# A nanobody against a reductase C-terminal domain

The target was a reductase C-terminal domain-containing protein from Alphaproteobacteria.

Target sequence: MQSSYKPYPWFWSDQFDVKLQIAGLNNGYDQTLVRKGAREGGQSVWYFKKGTLIAVDAMNDATSYLIASRLIRNKVSPSAEIVVDSNYNLKSLLN

Starting nanobody, numbered sequentially along the chain: QVQLVETGGGLVQAGGSLRLSCAASGNISGIYQMGWFRQAPGKQRELVAAIRRNGLINYADSVKGRFTISRDNTKGSVYLQMNSLKPEDTAVYYCAALARVSGTYYRKYWGRGTQVTVSS

Folding the sequences together gives this model.
Amino acid sequence: MQSSYKPYPWFWSDQFDVKLQIAGLNNGYDQTLVRKGAREGGQSVWYFKKGTLIAVDAMNDATSYLIASRLIRNKVSPSAEIVVDSNYNLKSLLN
Amino acid sequence: QVQLVETGGGLVQAGGSLRLSCAASGNISGIYQMGWFRQAPGKQRELVAAIRRNGLINYADSVKGRFTISRDNTKGSVYLQMNSLKPEDTAVYYCAALARVSGTYYRKYWGRGTQVTVSS
């Protein structure tokens, strides 16, 4: 079975208000990946351009926003396998 | 702080086409995402199509290839072109927007809905 990187690019939560934190600029992306957040209703959308992480939209997921901001600044681009694995500790990427 | 008004609903024969329009007013510059949901009698409201400010689009599988969402960036308007309509597409169609209320906090706003009825 082919695991598709076709994005599920939009999450429509039943929450009345959403904390949306945006890291980077997503112009020119060619791939999106969705990562489930630890909180109910939390998620993040990770934008890549030719394998380079360029932006993340975090919804009710401040931890992912903070980590992604640092990754983008430091030009660290995690693999798709890491991004979609909600059990992977993203903080380990900040060393 | 965002108001949404849908137009373009109506009665159409199976195989026909309709174009829905949604006009946003109020704090349009704060809109992150707009889209269309639908609700048929006895069913839960479901996403039909959405478009983000950056142009990223998502469609429900049931409408892919038949419906096209588009946005007028200058007017805060979103459109849904619905082709090859089927009786299963009969529903009230709602425009929705995710828009900033303060800082990093965003809220979902809904229009009143417009009825689409597809007769066999």
């Amino acid at each position: 079975m082919q695991s598709s990187y076709k994005p599920y690019p939009w999450f429509w939560s039943d929450q009345f208000d959403v904390k949306l934190q945006i890291a980077g600029l997503n112009n020119g992306y060619d791939q999106t990946l969705v990562r489930k957040g630890a909180r109910e209703g939390g998620q993040s959308v990770w934008y890549f351009k030719k394998g380079t992480l360029i932006a993340v939209d975090a919804m009710n997921d401040a931890t992912s926003y903070l980590i992604a901001s640092r990754l983008i600044r430091n030009k660290v681009s995690p693999s798709a396998e890491i991004v979609v694995d909600s059990n992977y500790n993203l903080k380990s990427l900040l060393n | 702080q965002v108001q949404l008004v849908e137009t373009g609903g109506g009665l159409v024969q199976a195989g026909g086409s309709l174009r829905l329009s949604c006009a946003a007013s109020g704090n349009i510059s704060g809109i992150y995402q707009m889209g269309w949901f639908r609700q048929a009698p006895g069913k839960q409201r479901e996403l039909v199509a959405a478009i983000r400010r950056n142009g990223l689009i998502n469609y429900a599988d049931s409408v892919k290839g038949r419906f096209t969402i588009s946005r007028d960036n200058t007017k805060g308007s979103v459109y849904l072109q619905m082709n090859s309509l089927k009786p299963e597409d009969t529903a009230v169609y709602y425009c929705a927007a995710l828009a900033r209320v303060s800082g990093t906090y965003y809220r979902k706003y809904w229009g009143r809905g417009t009825q689409v009825t597809v007769s066999s």

Every structure and binding effect described here is a computed prediction rather than a measurement.

## CDR1 and the target's strands

The first candidate was Y32S, after which the modelled interface was plausibly less stable. In the starting design, Y32 of CDR1 lay against target L20 and D57 and hydrogen-bonded to D57. With serine, the nanobody could not be placed reliably. Serine keeps a hydroxyl but lacks the ring that gives tyrosine its reach and nonpolar surface, which probably explains the loss. The starting design remained the incumbent, the best design so far.

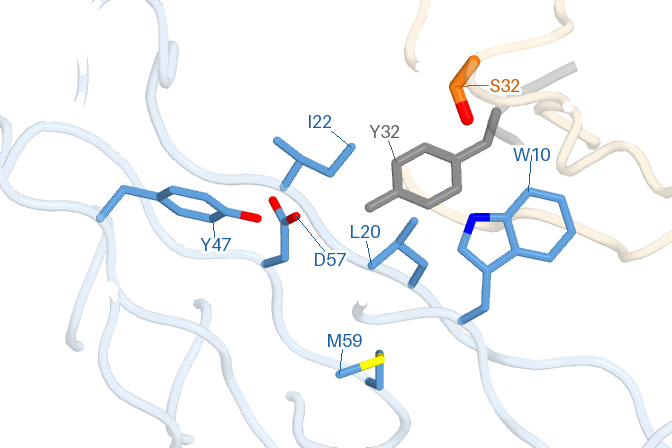
Y32S near target L20 and D57, with the old side chain gray, the new one orange and target residues blue. Throughout, dashed lines are the polar contacts of just the one model drawn; only those that persist from model to model count as bonds in the text.

## CDR2 and the CDR3 strand

For A50E+I51L+N54V+R107N, predicted binding strength stayed about level, so the incumbent stood. In CDR2, A50 had rested on target W10, whereas E50 only grazed Y8 and W10, and position 51 made no lasting contact either way. V54 traded asparagine's contact with target N26 for packing and a backbone hydrogen bond with Y29. In CDR3, N107 lost arginine's contact with target F16 and its salt bridge to D17. Gains and losses may have cancelled.

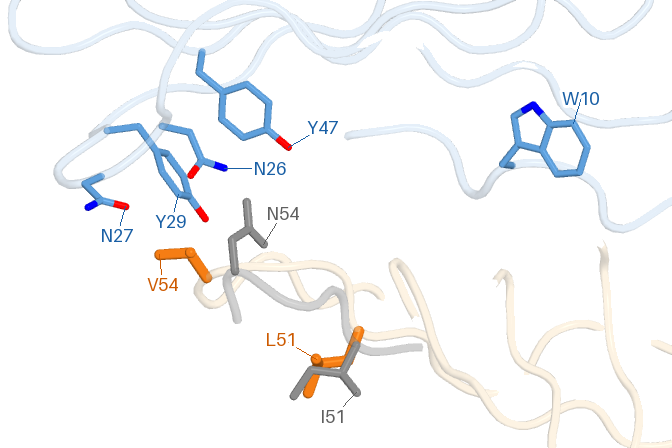
N54V and I51L, with target W10, N26, Y29 and Y47.

With N54S+Y105Q, binding was expected to increase greatly over the incumbent. S54 left target N26 and settled against Y29 and Y47, hydrogen-bonding to Y47 and, through its backbone, to Y29. A small hydroxyl side chain can suit such close quarters between tyrosines. In CDR3, Q105 lay against target D17, where tyrosine had leaned on K19. Binder R52 gained a hydrogen bond to target Q43, while binder Q33 lost touch with W12. The gain belonged to the pair of replacements, and both were carried forward.

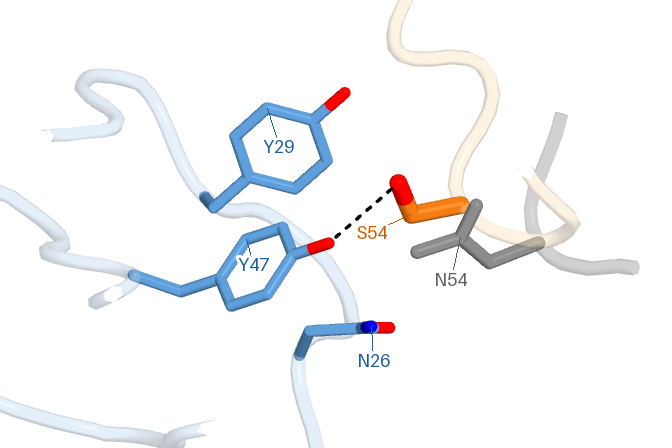
N54S among target N26, Y29 and Y47.

Next came R52S+N58L, predicted to be a looser binder than the new incumbent. Shortening R52 removed its bond to target Q43, and binder S54 stopped packing against Y47. Leucine at 58 met target Y8, where asparagine had only brushed P9. Binder F37 and L56 also gained contacts, with target W12 and Y29 respectively, but the added packing apparently could not offset the losses.

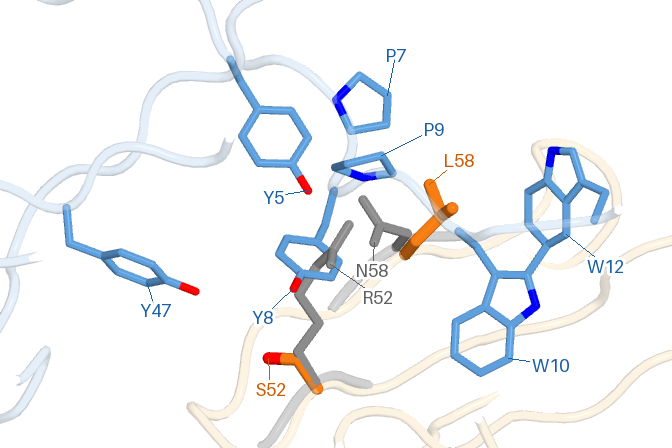
R52S and N58L, with target Y8, P9, W10 and Y47.

The modelled interface after L98F was plausibly far less stable. L98, in CDR3, had sat against target V18, and the variant had no dependable bound arrangement. Both side chains are hydrophobic, so shape was the likely problem: a rigid ring may not fit where a branched leucine does.

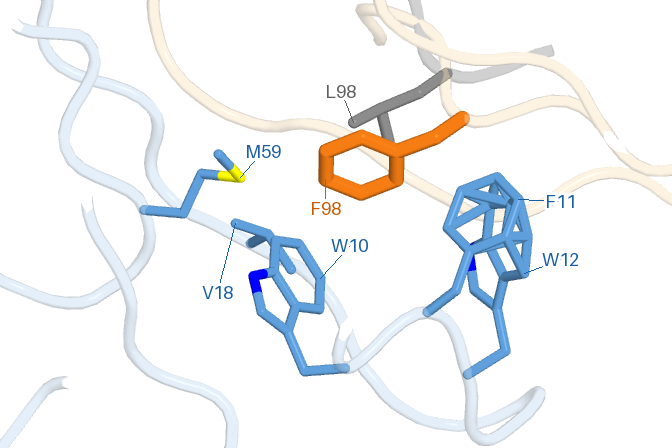
L98F beside target W10, W12, V18 and M59.

For R52E+I57S+N58L+Y106F, predicted binding strength shrank sharply. No reliable complex emerged, so only the old contacts offered clues. R52 had bonded to target Q43, N58 had skimmed P9, and I57 had no regular partner. Y106 had paired backbones with target V18 and lain against V18 and L20. Reversing the charge at 52, near the acidic target D57, was one possible cause, though no replacement was isolated.

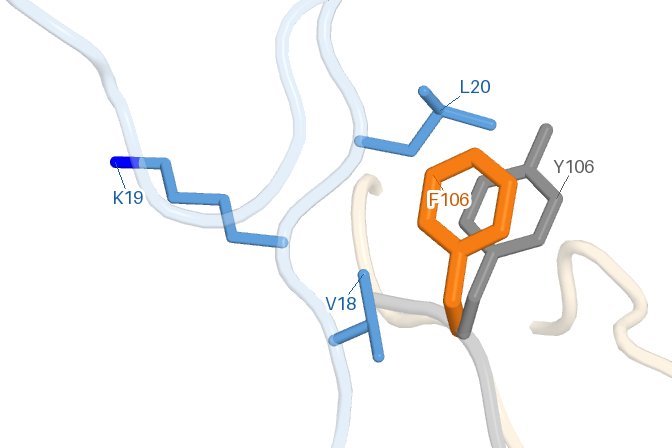
Y106F laid onto the earlier design's pose, beside target V18, K19 and L20.

## CDR1 and the CDR2 turn

Once Y32S+Q33S+R52K+G55R was introduced, binding was expected to fall far below the incumbent's. Its placement on the target was uncertain. The replacements altered the binder residues that had met target L20 and D57 (Y32), W10 (Q33), Q43 (R52) and, faintly, Y29 (G55). Y32S had already been unfavorable alone, and the share of the others could not be separated.

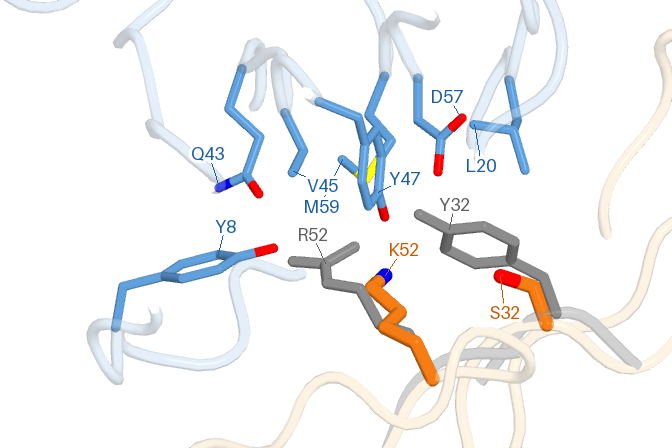
R52K and Y32S laid onto the earlier design's pose, with target L20, Q43, Y47 and D57.

G55W was predicted to bind more loosely than the incumbent. Despite its size, tryptophan only grazed target Y29, as glycine had. Binder S54 gained a hydrogen bond to target N26 and binder L56 a contact with Y47, so the contacts did not explain the decline. The CDR2 turn may favor backbone angles that glycine adopts more easily than tryptophan.

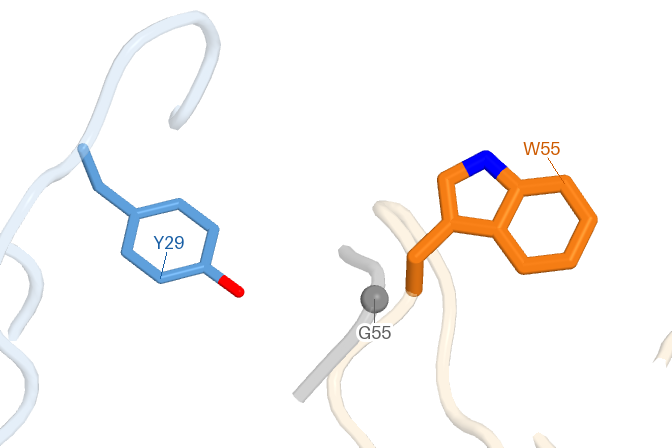
G55W next to target Y29.

After Q33I, the modelled interface was plausibly more stable, and this candidate became the incumbent. Glutamine had rested on target W10, while isoleucine made only slight contact with M59. The nanobody also moved on the target, bringing its framework residue F37 against target F11. The benefit may have come from this reseating, or from removing a polar amide from a hydrophobic neighborhood.

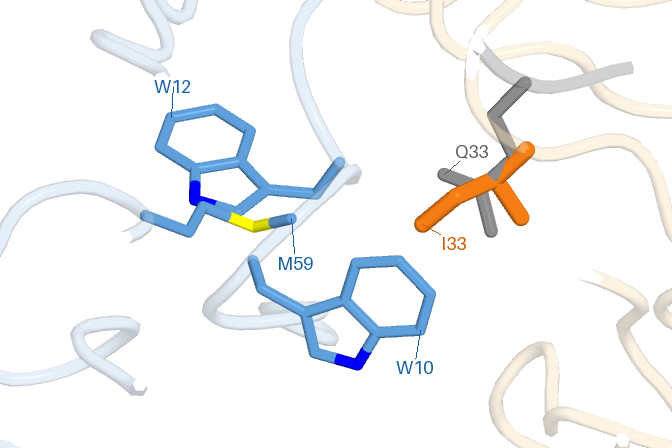
Q33I with target W10, W12 and M59.

## The CDR3 edge and the CDR2 face

For G103T+T104S, predicted binding strength dropped steeply, and the bound position could not be established. In the incumbent, T104 paired its backbone with target L20 and touched Q21, while G103 had no consistent contact. Serine can make the same backbone bond, so a possible explanation was that CDR3 needed glycine's flexibility to present this strand. Neither replacement was tested alone.

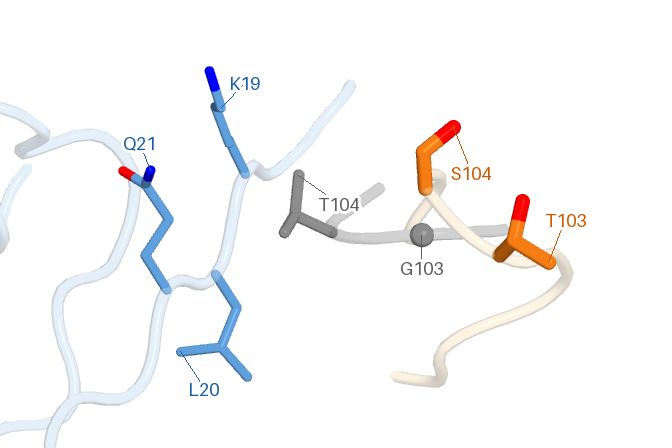
T104S and G103T laid onto the earlier design's pose, beside target K19, L20 and Q21.

With L56R, binding was expected to decrease greatly. L56 had only lightly touched target Y29, T32 and V45, yet the variant yielded no trustworthy complex. A long, charged side chain probably suited that largely nonpolar patch poorly. Light contact did not mean that the position was free to vary.

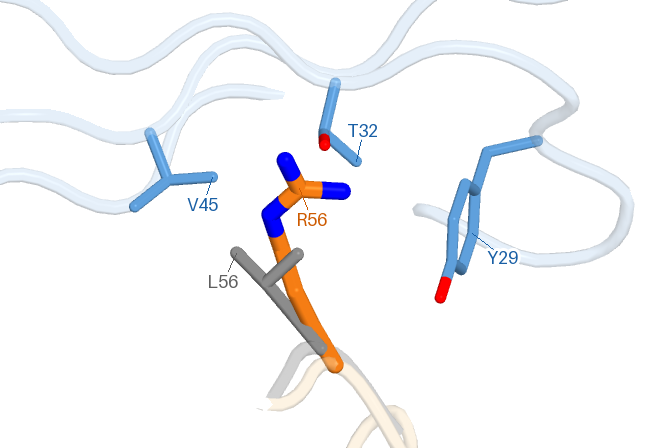
L56R laid onto the earlier design's pose, near target Y29, T32 and V45.

S54G was computed to be a looser binder than the incumbent. Glycine kept the backbone hydrogen bond to target Y29 but lost serine's packing against Y29 and Y47 and its hydrogen bond to Y47. Elsewhere, binder I33 reached target W12 and binder F37 left F11. This single replacement suggested that the serine side chain itself contributed, beyond anything its backbone did.

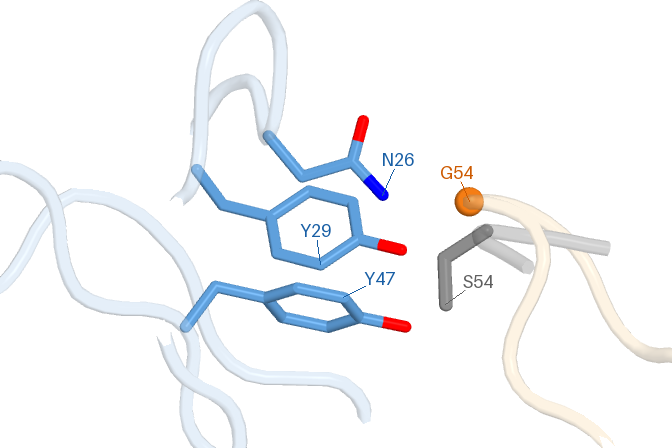
S54G with target N26, Y29 and Y47.

## Across the three loops

The modelled interface after R52K+L98F was plausibly much less stable, and no credible binding mode was found. R52 had bonded to target Q43, and L98 had by then nestled against both V18 and M59. Because L98F alone had fared similarly, this candidate said little about whether lysine could stand in for arginine.

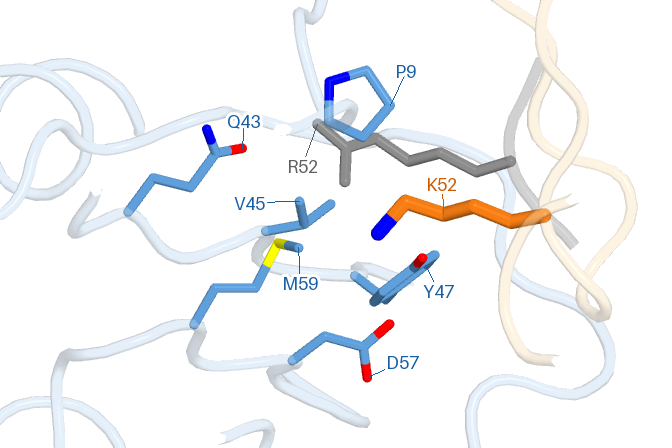
R52K with target Q43, V45, Y47 and D57.

For Y32N+T104S, predicted binding strength shrank greatly, again without a reliable structure. Asparagine is polar but cannot reproduce the ring that Y32 set against target L20 and D57, an explanation consistent with Y32S. The contribution of T104S, at the backbone pairing with target L20, remained unresolved.

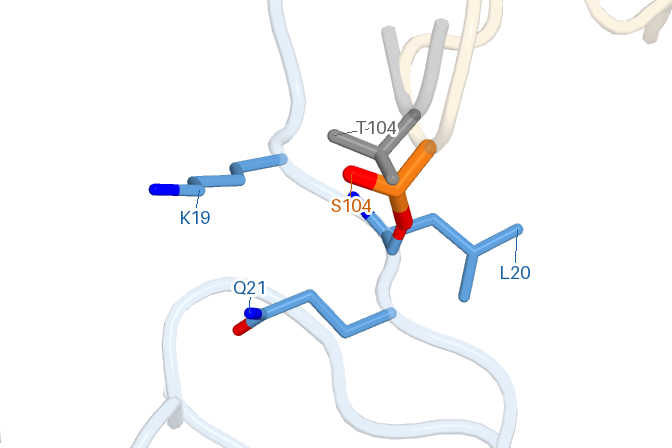
T104S beside target K19, L20 and Q21.

Once G55N+N58D+T104S+Q105L was introduced, binding was expected to increase, and all four replacements entered the incumbent. N55 only brushed target Y29, as glycine had; asparagine also tolerates turn geometry well. D58 lay against target Y8, where N58 had lacked a regular contact. S104 lost threonine's contact with target Q21 but kept the backbone bond to L20, and L105 rested on D17 more fully than glutamine had. Binder L47 and L98 gained contacts with target Y8 and W10, respectively.

No single replacement could take the credit. However, serine was evidently tolerated at 104 here, which made G103T and Y32N the likelier causes of the earlier declines.

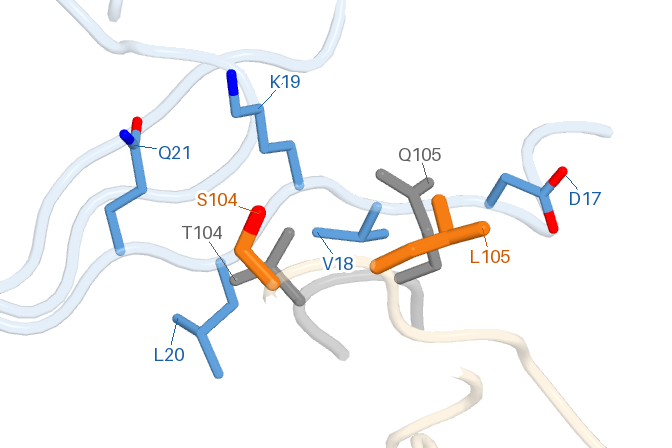
T104S and Q105L along target residues D17 to Q21.

I33R+R52Q+L56V+Y106F was predicted to bind far more loosely than the incumbent. R33 lay on target W10, as isoleucine had by then. Q52 exchanged arginine's bond to target Q43 for bonds to N26, Y47 and D57, and V56 met Y29 and Y47 instead of T32. F106 kept the backbone pairing with target V18 and the contact with L20, but no longer packed against V18.

The nanobody also changed position. Among other changes, binder Y32 lost its packing with target D57, L47 left Y8, and S54 lost its backbone bond to Y29. The new hydrogen bonds apparently did not make up for this disturbance.

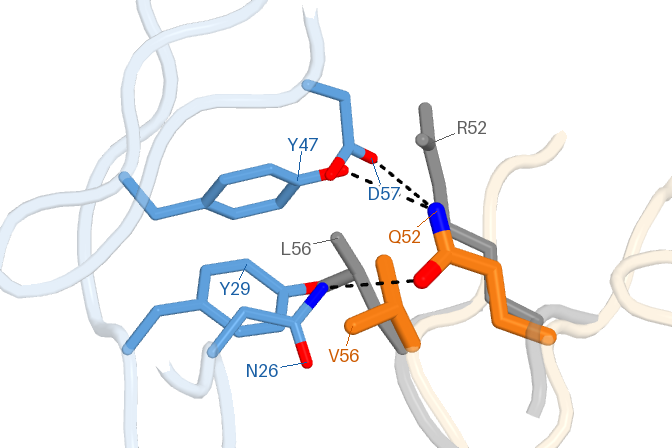
R52Q and L56V, with the old binder laid onto the new pose, near target N26, Y29, Y47 and D57.

## What the target asks of a binder

The best design carried Q33I+N54S+G55N+N58D+T104S+Y105L. It was predicted to bind far better than the starting nanobody, with a confidently modelled interface.

Final sequence: QVQLVETGGGLVQAGGSLRLSCAASGNISGIYIMGWFRQAPGKQRELVAAIRRSNLIDYADSVKGRFTISRDNTKGSVYLQMNSLKPEDTAVYYCAALARVSGSLYRKYWGRGTQVTVSS

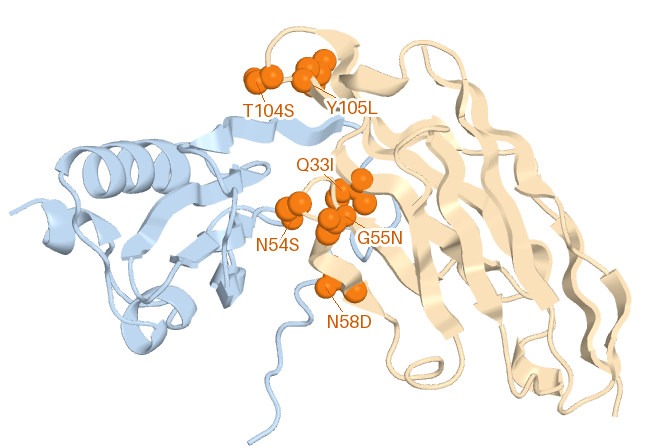
The final complex, with the target pale blue, the binder pale orange and side chains that differ from the start as orange spheres.

The predictions favor a CDR3 that runs along the target's strand, with binder positions 104 and 106 pairing backbones with target L20 and V18. Serine or threonine served at 104, while Y106 added packing against V18 and L20. Binder R107 formed a salt bridge to target D17, although a candidate lacking it held level.

Among side chains, the clearest predicted preferences were tyrosine at binder 32 for target L20 and D57, serine at 54 for Y29 and Y47, and leucine at 98 for W10 and V18. Isoleucine was favored over glutamine at 33, beside target W10, and leucine over arginine at 56, beside T32. Binder L47 and D58 covered target Y8, and K108 lay against W10 and F16. Keeping R52, bonded to target Q43, and the flexible G103 also looked prudent, though both were only replaced in combination.

The predictions argue against small polar residues at 32, phenylalanine at 98, tryptophan at 55, arginine at 56 and glycine at 54. More broadly, they favor side chains that fit closely and preserve the existing anchors over those that merely add bulk or hydrogen bonds.